User: The target is a bacterial two-component transcriptional regulator of the LytTR family: MIRALIVDDSELARFELEHQLRSHPQIQIVGQADDIHSAEALIESAAPDLLFLDIDLPGGNALQLLERLEHIPPIIFTTAFEQYALKAFEFNTVDYLLKPIQPERLAKALAKVDVPAERQSLLTPESQIFVKDGERCFLVKLKDIRCLEAVGNYSQLYFGAHSPLLYRSLNKIEERLDPNVFFRASRQHIVNLSYVEHVEPWSNGGLRLKLKGGQEIEVSRRQSGVLKQMLSF
The starting binder is this nanobody: EVQLVESGGGLVQAGGSLRLFCAASGFTVSNYITAWLRQAPGKRREWVADILPSGLPLYAKSVKDRFTISRDNAKNTVSLQMNSLKPEDTAIYFCGKGHIQGGRVYASWGQGTQVTVSS

Predicted complex (target, then binder):
Amino acid sequence: MIRALIVDDSELARFELEHQLRSHPQIQIVGQADDIHSAEALIESAAPDLLFLDIDLPGGNALQLLERLEHIPPIIFTTAFEQYALKAFEFNTVDYLLKPIQPERLAKALAKVDVPAERQSLLTPESQIFVKDGERCFLVKLKDIRCLEAVGNYSQLYFGAHSPLLYRSLNKIEERLDPNVFFRASRQHIVNLSYVEHVEPWSNGGLRLKLKGGQEIEVSRRQSGVLKQMLSF
Amino acid sequence: EVQLVESGGGLVQAGGSLRLFCAASGFTVSNYITAWLRQAPGKRREWVADILPSGLPLYAKSVKDRFTISRDNAKNTVSLQMNSLKPEDTAIYFCGKGHIQGGRVYASWGQGTQVTVSS
């Protein structure tokens, strides 16, 4: 039995989701909230296993709610908007659902919920994540990220003309990435092998990668050995 | 469940051309580094070419400018166009894929296809 909360300011949206969840008897709805303050209180008191969270909450955004929580449950985001004008962030995100919620998409999202974080499956290139940097929010597919860079306690994600910061270490991000697509080049970089434009020798027996978009990434000596092994089998 | 099946080998005169094909199943070729290796009788396996997920090809010096590796994502195949063939290109040609699991590199190979270049 998965104990779930619904956080959405629309009574109709909460009713519709509750109705669709009747087809999923493993889900028990233990509460509903229509703003971030009541949601925070309810999350603390009910200690849910799952959160259905509307990105488009009035008066603030879903990120402010999640940043206030000591313990963030797994989250399925809901939204009326597709890619743009979304506020995006990455905390324990299981999936996101576009309103009006399609039953097939809800079923796929729920299939992902009961796995502890350390046993979660790898994300695919088609997987999407929400990233917030200041007031800017992005919904991005993993396949569109050309590299990730460690910046203090953050990881900087490079896609298109954007480079927002995610409050998550490369090590934690790497646990969710397919290493055959996203290669750990060094402590400082993870590289999407789909964006490698050139591979060249570099001093100390290492390699340097040139990415589409002009970035040049040094591969550590140890990881150069791994990459050379993949290139020569 | 990963399978790679090579085809297109045969007998050809020096200076001729052949095109090898590698049909892959159990994985998506565009997500992996895939390669051609070859092994002549009594010799060690020799790397011929790679193609990265980006589509970037890499070639051994001995085949550069004569061989072209390419990938058809819709058919999930990798091919090797071999031009200006020489008798020293005679070998069994193997298609393979590399992958990383637990920080270690593993490889899967096909059964190979024979290429014989007569003088």
Where do they meet?

Model: The site lies toward the target's C-terminus. With each chain numbered sequentially, not by an antibody scheme, the nanobody's CDR2 runs along target residues L193 to H198, while CDR3 reaches P179, N180, F183, Q229 and M230. Binder I33, D50, L52 and L58 gather around target L231, and binder A35, A107 and W109 meet the target's terminal F233. The structures and all effects on binding are computed, not measured, and reflect how a prediction model judges the interface.

User: With the starting nanobody as the reference, what does the mutation N31T do?

Model: N31T is predicted to be harmless, ranking about level with the reference. This CDR1 asparagine only brushes target P125, N180 and V181, and threonine still grazes the last two. Little changes at the interface, and the reference stays.

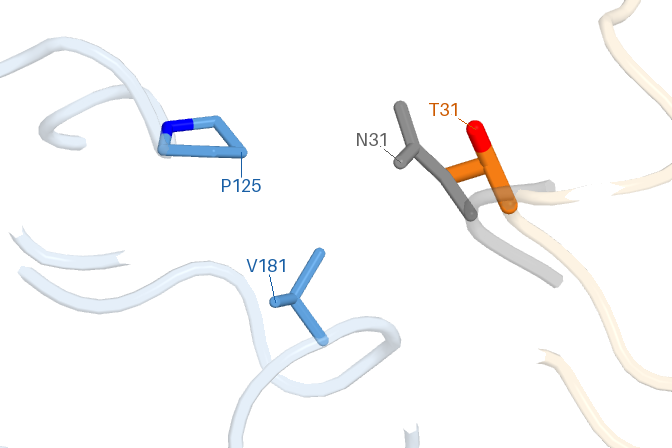
N31T is shown near target P125 and V181, with the old side chain in gray, the new one in orange and the target's residues in blue. Throughout, dashed lines are the polar contacts of just the one model drawn; only those that persist from model to model count as bonds in the text.

User: What about T34G?

Model: Computed binding drops sharply with T34G. This CDR1 threonine has only marginal contact with target F233, yet the glycine design cannot be placed reliably. Glycine may loosen the structure supporting the neighbouring binder residues I33 and A35.

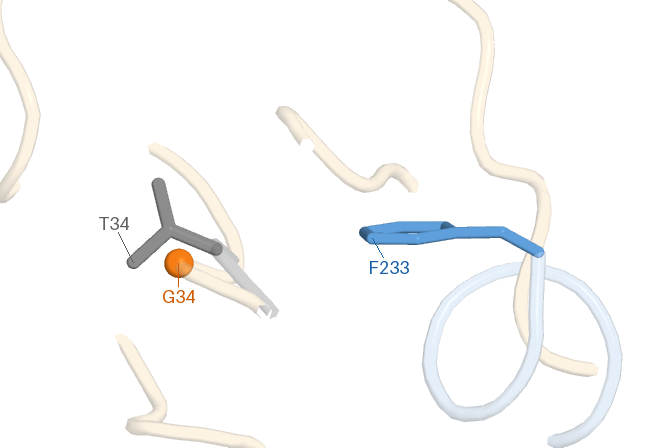
T34G is laid onto the reference's pose, with target F233 drawn.

User: How does D50L fare?

Model: D50L ranks lower. In CDR2, aspartate and leucine both rest against target L231. Binder L37 gains contact with target F233, but binder L52 loses L231, which suggests that the more hydrophobic side chain disturbs the packing nearby.

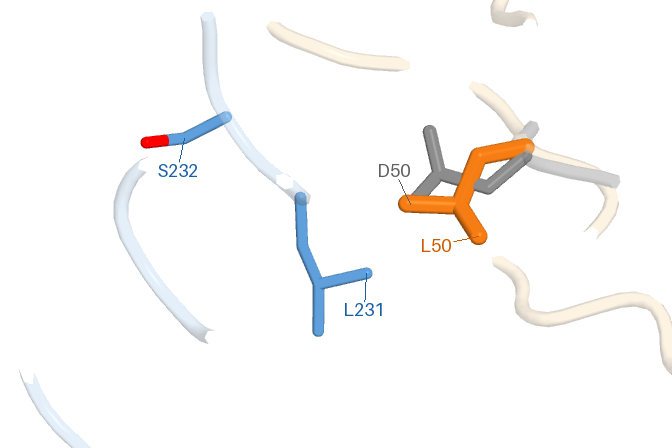
D50L appears with target L231 and S232.

User: And P53M?

Model: P53M is strongly disfavored by the calculation. The CDR2 proline lies against target L193, whereas methionine yields no dependable binding arrangement. The compact ring may hold the loop in a shape that a long, flexible residue cannot maintain.

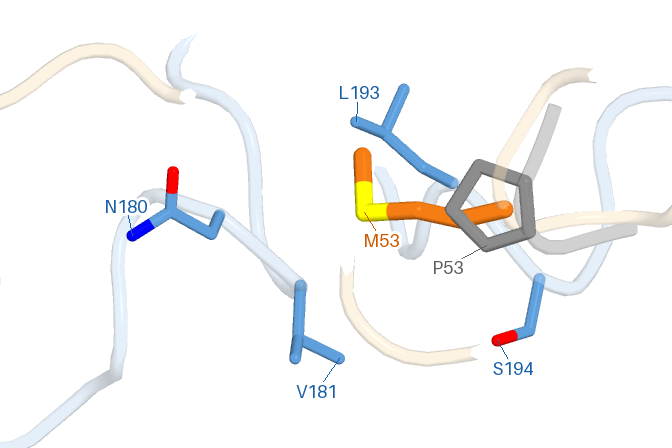
P53M is superimposed on the reference's pose, alongside target N180, V181, L193 and S194.

User: What happens with A35I?

Model: Predicted binding is much weaker with A35I. Alanine's methyl group, at the end of CDR1, touches target F233, and with isoleucine the complex becomes uncertain. A larger, branched side chain probably crowds the space the phenyl ring occupies.

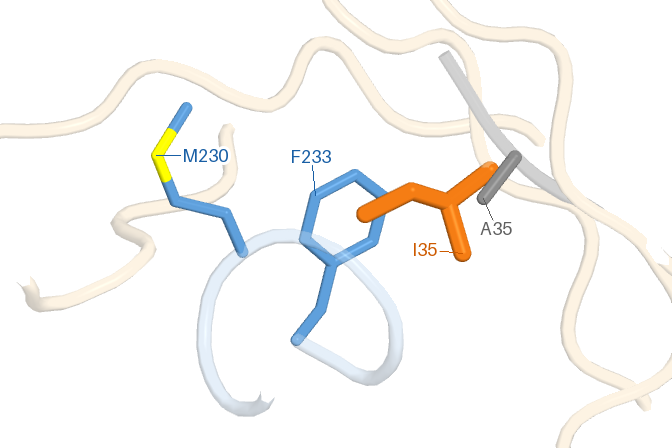
Target M230 and F233 are shown with A35I, placed in the reference's pose.

User: What does G96I do?

Model: G96I ranks far lower. This glycine at the base of CDR3 just reaches target F233, and the isoleucine design has no convincing placement. Added bulk could obstruct F233 or strain the nanobody itself.

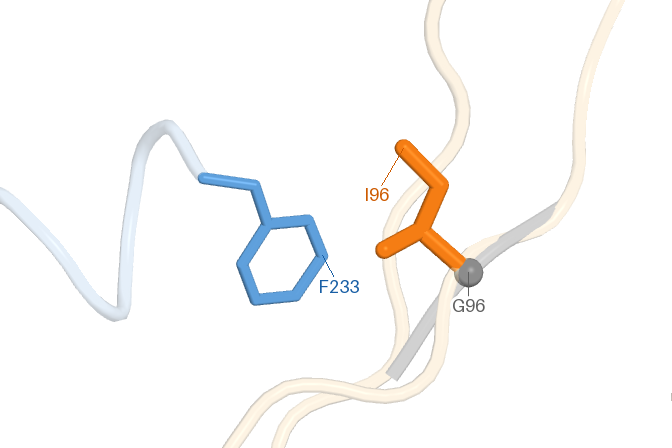
G96I is overlaid on the reference's pose near target F233.

User: How about L52K?

Model: L52K is predicted to be very harmful. The CDR2 leucine nestles between target V196 and L231, and no trustworthy complex emerges with lysine. Burying a charge among these nonpolar side chains is the likely cost.

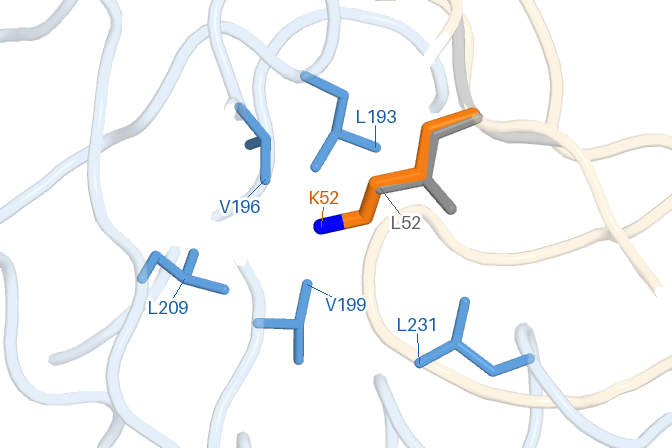
L52K is laid onto the reference's pose among target L193, V196, V199, L209 and L231.

User: What is the result for V105Y?

Model: Computed binding goes down with V105Y. Tyrosine keeps this CDR3 valine's contacts with target Q229 and M230 and adds a hydrogen bond to the M230 backbone. The contacts do not explain the decline, and an extra hydrogen bond evidently need not raise the ranking.

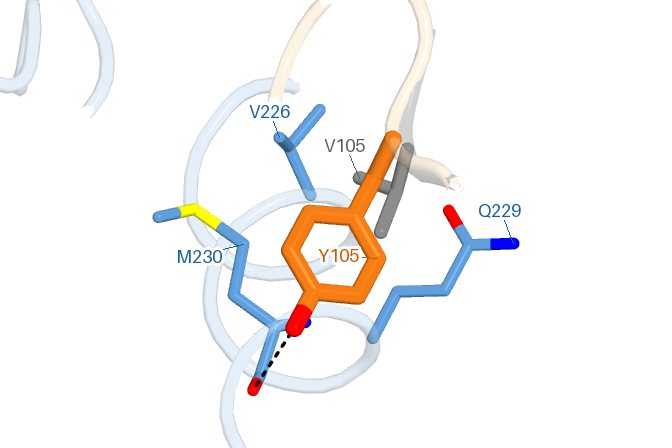
This close-up shows V105Y with target V226, Q229 and M230.

User: And S54G?

Model: The calculation heavily disfavors S54G. In CDR2, serine lies along target S194, Y195 and V196, pairs its backbone with that of L193, and hydrogen-bonds to the V196 backbone. The glycine design's position is unresolved, plausibly because it loses the hydroxyl and makes the loop more flexible.

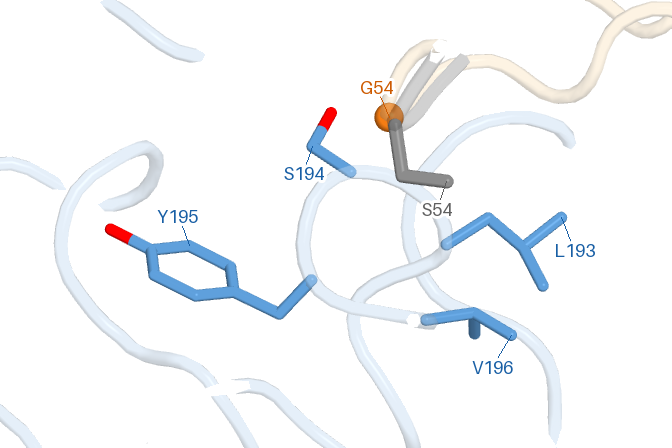
S54G is set in the reference's pose beside target L193, S194, Y195 and V196.

User: What does G98H do?

Model: Predicted binding is stronger with G98H, and this design becomes the reference. The CDR3 glycine hardly reaches target N180 and F233. Histidine sits against target M230 and S232, with hydrogen bonds to S232 and the backbones of Q229 and M230. It appears to fill unused space while offering polar partners to the end of a target helix.

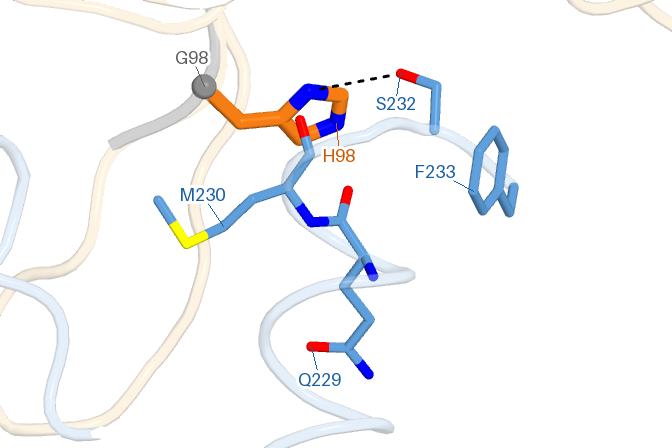
G98H is drawn with target Q229, M230, S232 and F233.

User: What does N31T do on this reference?

Model: Here N31T ranks higher, and it joins G98H in the reference. Asparagine's faint contacts with target P125, N180 and V181 shrink to a light touch on N180, and binder I100 loses target V226. These changes do not account for the gain. Since the same mutation is computed to be neutral on the starting nanobody, its effect may depend on the background.

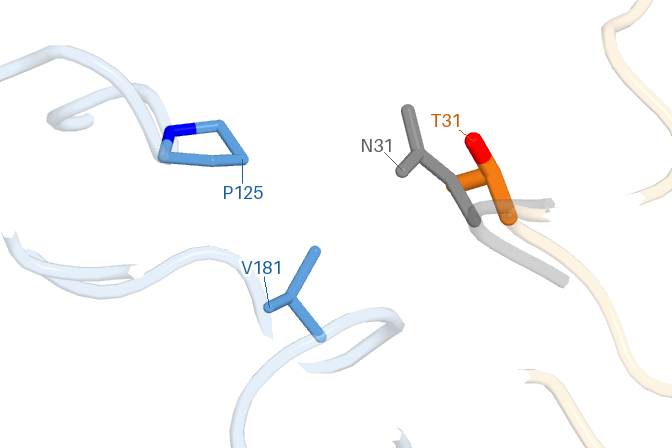
Target P125 and V181 appear in this view of N31T.

User: How does D50W compare?

Model: D50W sends computed binding far down. Aspartate fits beside target L231, but tryptophan leaves the binding geometry in doubt. Its double ring is probably too large for this spot.

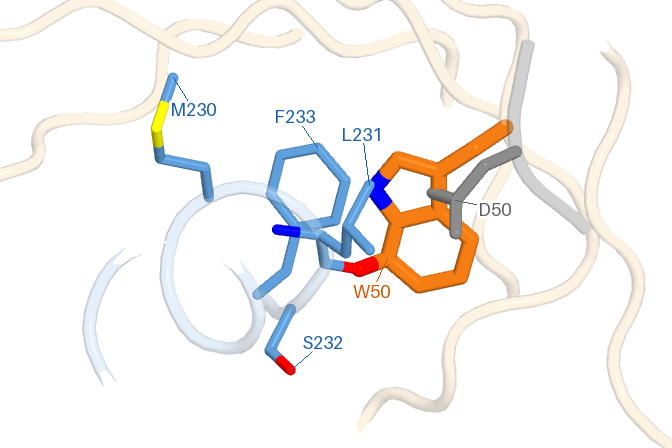
D50W is shown with target M230, L231, S232 and F233.

User: And D50L on the current reference?

Model: D50L ranks much lower here. Leucine keeps the contact with target L231 and adds F233. However, binder I33 loses L231, and framework W47 loses both its contact with F233 and its hydrogen bond to the L231 backbone. On both backgrounds, leucine seems to fit at its neighbours' expense.

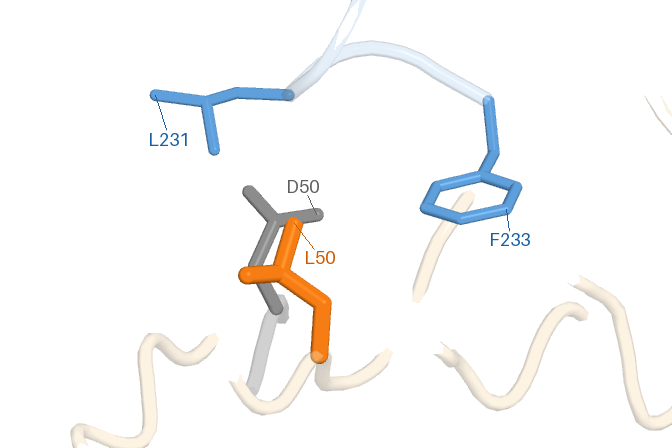
This view shows D50L with target L231 and F233.

User: What about P57T?

Model: P57T is predicted to be helpful and is carried into the reference. Neither residue makes lasting contact with the target from this CDR2 position, although binder H98 now also packs against target Q229. Any benefit is presumably indirect, perhaps an adjustment of the backbone between binder L56 and L58.

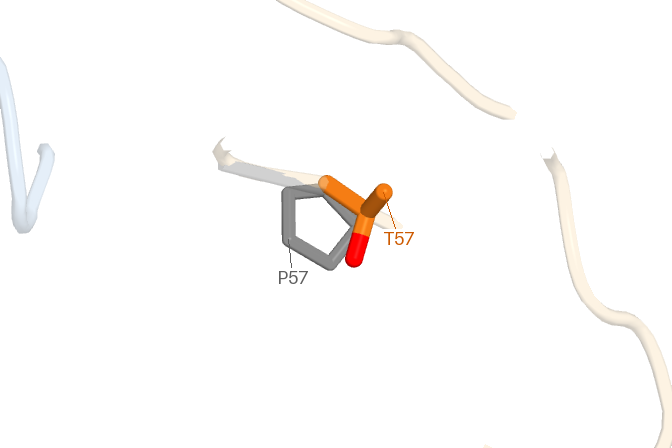
P57T is shown with no target residue close enough to be drawn.

User: What happens with I33Y?

Model: Predicted binding becomes far weaker with I33Y. The CDR1 isoleucine presses against target M230 and L231, while the tyrosine design lacks a reliable fit. This hydrophobic patch may have no room for a large ring with a polar tip.

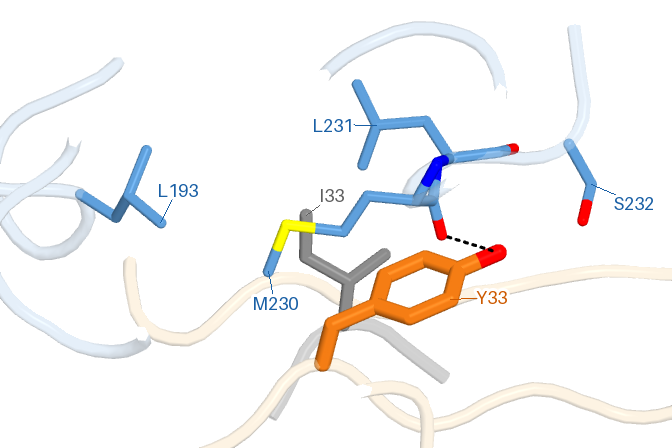
I33Y appears alongside target L193, M230, L231 and S232.

User: How does L58R fare?

Model: L58R is strongly disfavored by the calculation. This CDR2 leucine covers target V199 and L231, and with arginine the model settles on no credible complex. A long, charged side chain probably suits that nonpolar surface poorly.

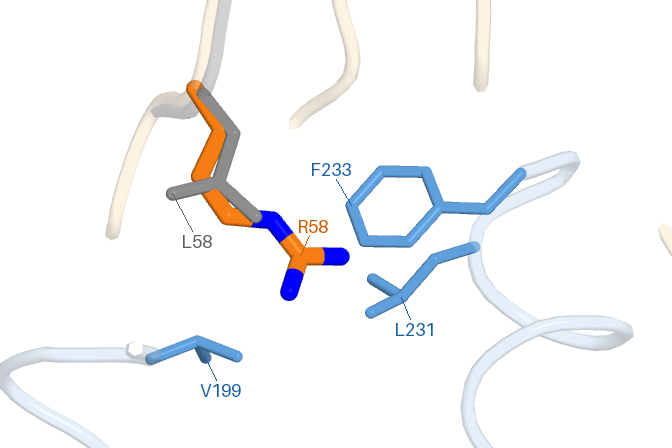
L58R is overlaid on the reference's pose, with target V199, L231 and F233 drawn.

User: Which design ranks best overall?

Model: N31T+P57T+G98H ranks far above the start, with a confidently predicted interface. Its sequence is: EVQLVESGGGLVQAGGSLRLFCAASGFTVSTYITAWLRQAPGKRREWVADILPSGLTLYAKSVKDRFTISRDNAKNTVSLQMNSLKPEDTAIYFCGKHHIQGGRVYASWGQGTQVTVSS

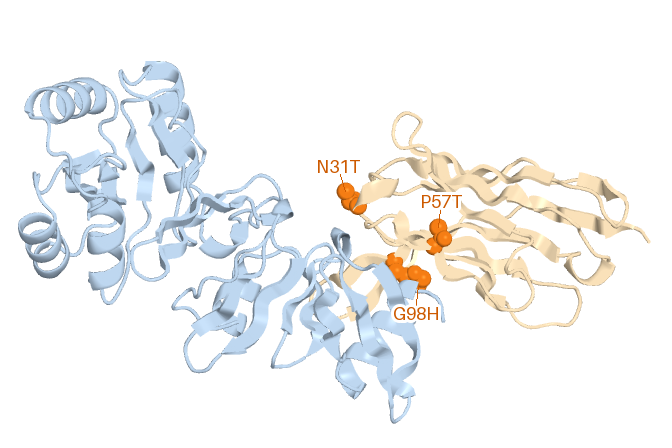
The whole final complex is shown with the target in pale blue, the binder in pale orange and the side chains that differ from the start as orange spheres.

User: What does this target want from a binder?

Model: The predictions favor aliphatic side chains on the target's hydrophobic patch of V196, V199, M230 and L231, supplied by binder I33, L52 and L58. In CDR3, I100 covers target P179, F183 and M230, and valine is preferred to tyrosine at 105.

They also favor well-placed hydrogen bonding to the target backbone, from binder S54 beside the rigid P53 and from binder H98 near target Q229 and M230. Aspartate at 50 ranks above leucine and tryptophan. Threonines at 31 and 57 are favored in designs carrying H98, despite little or no direct contact.

The calculations argue against positive charge at 52 or 58, added bulk at 33, 35 or 96, and glycine at 34 or 54, though each of those positions is sampled by just one mutation.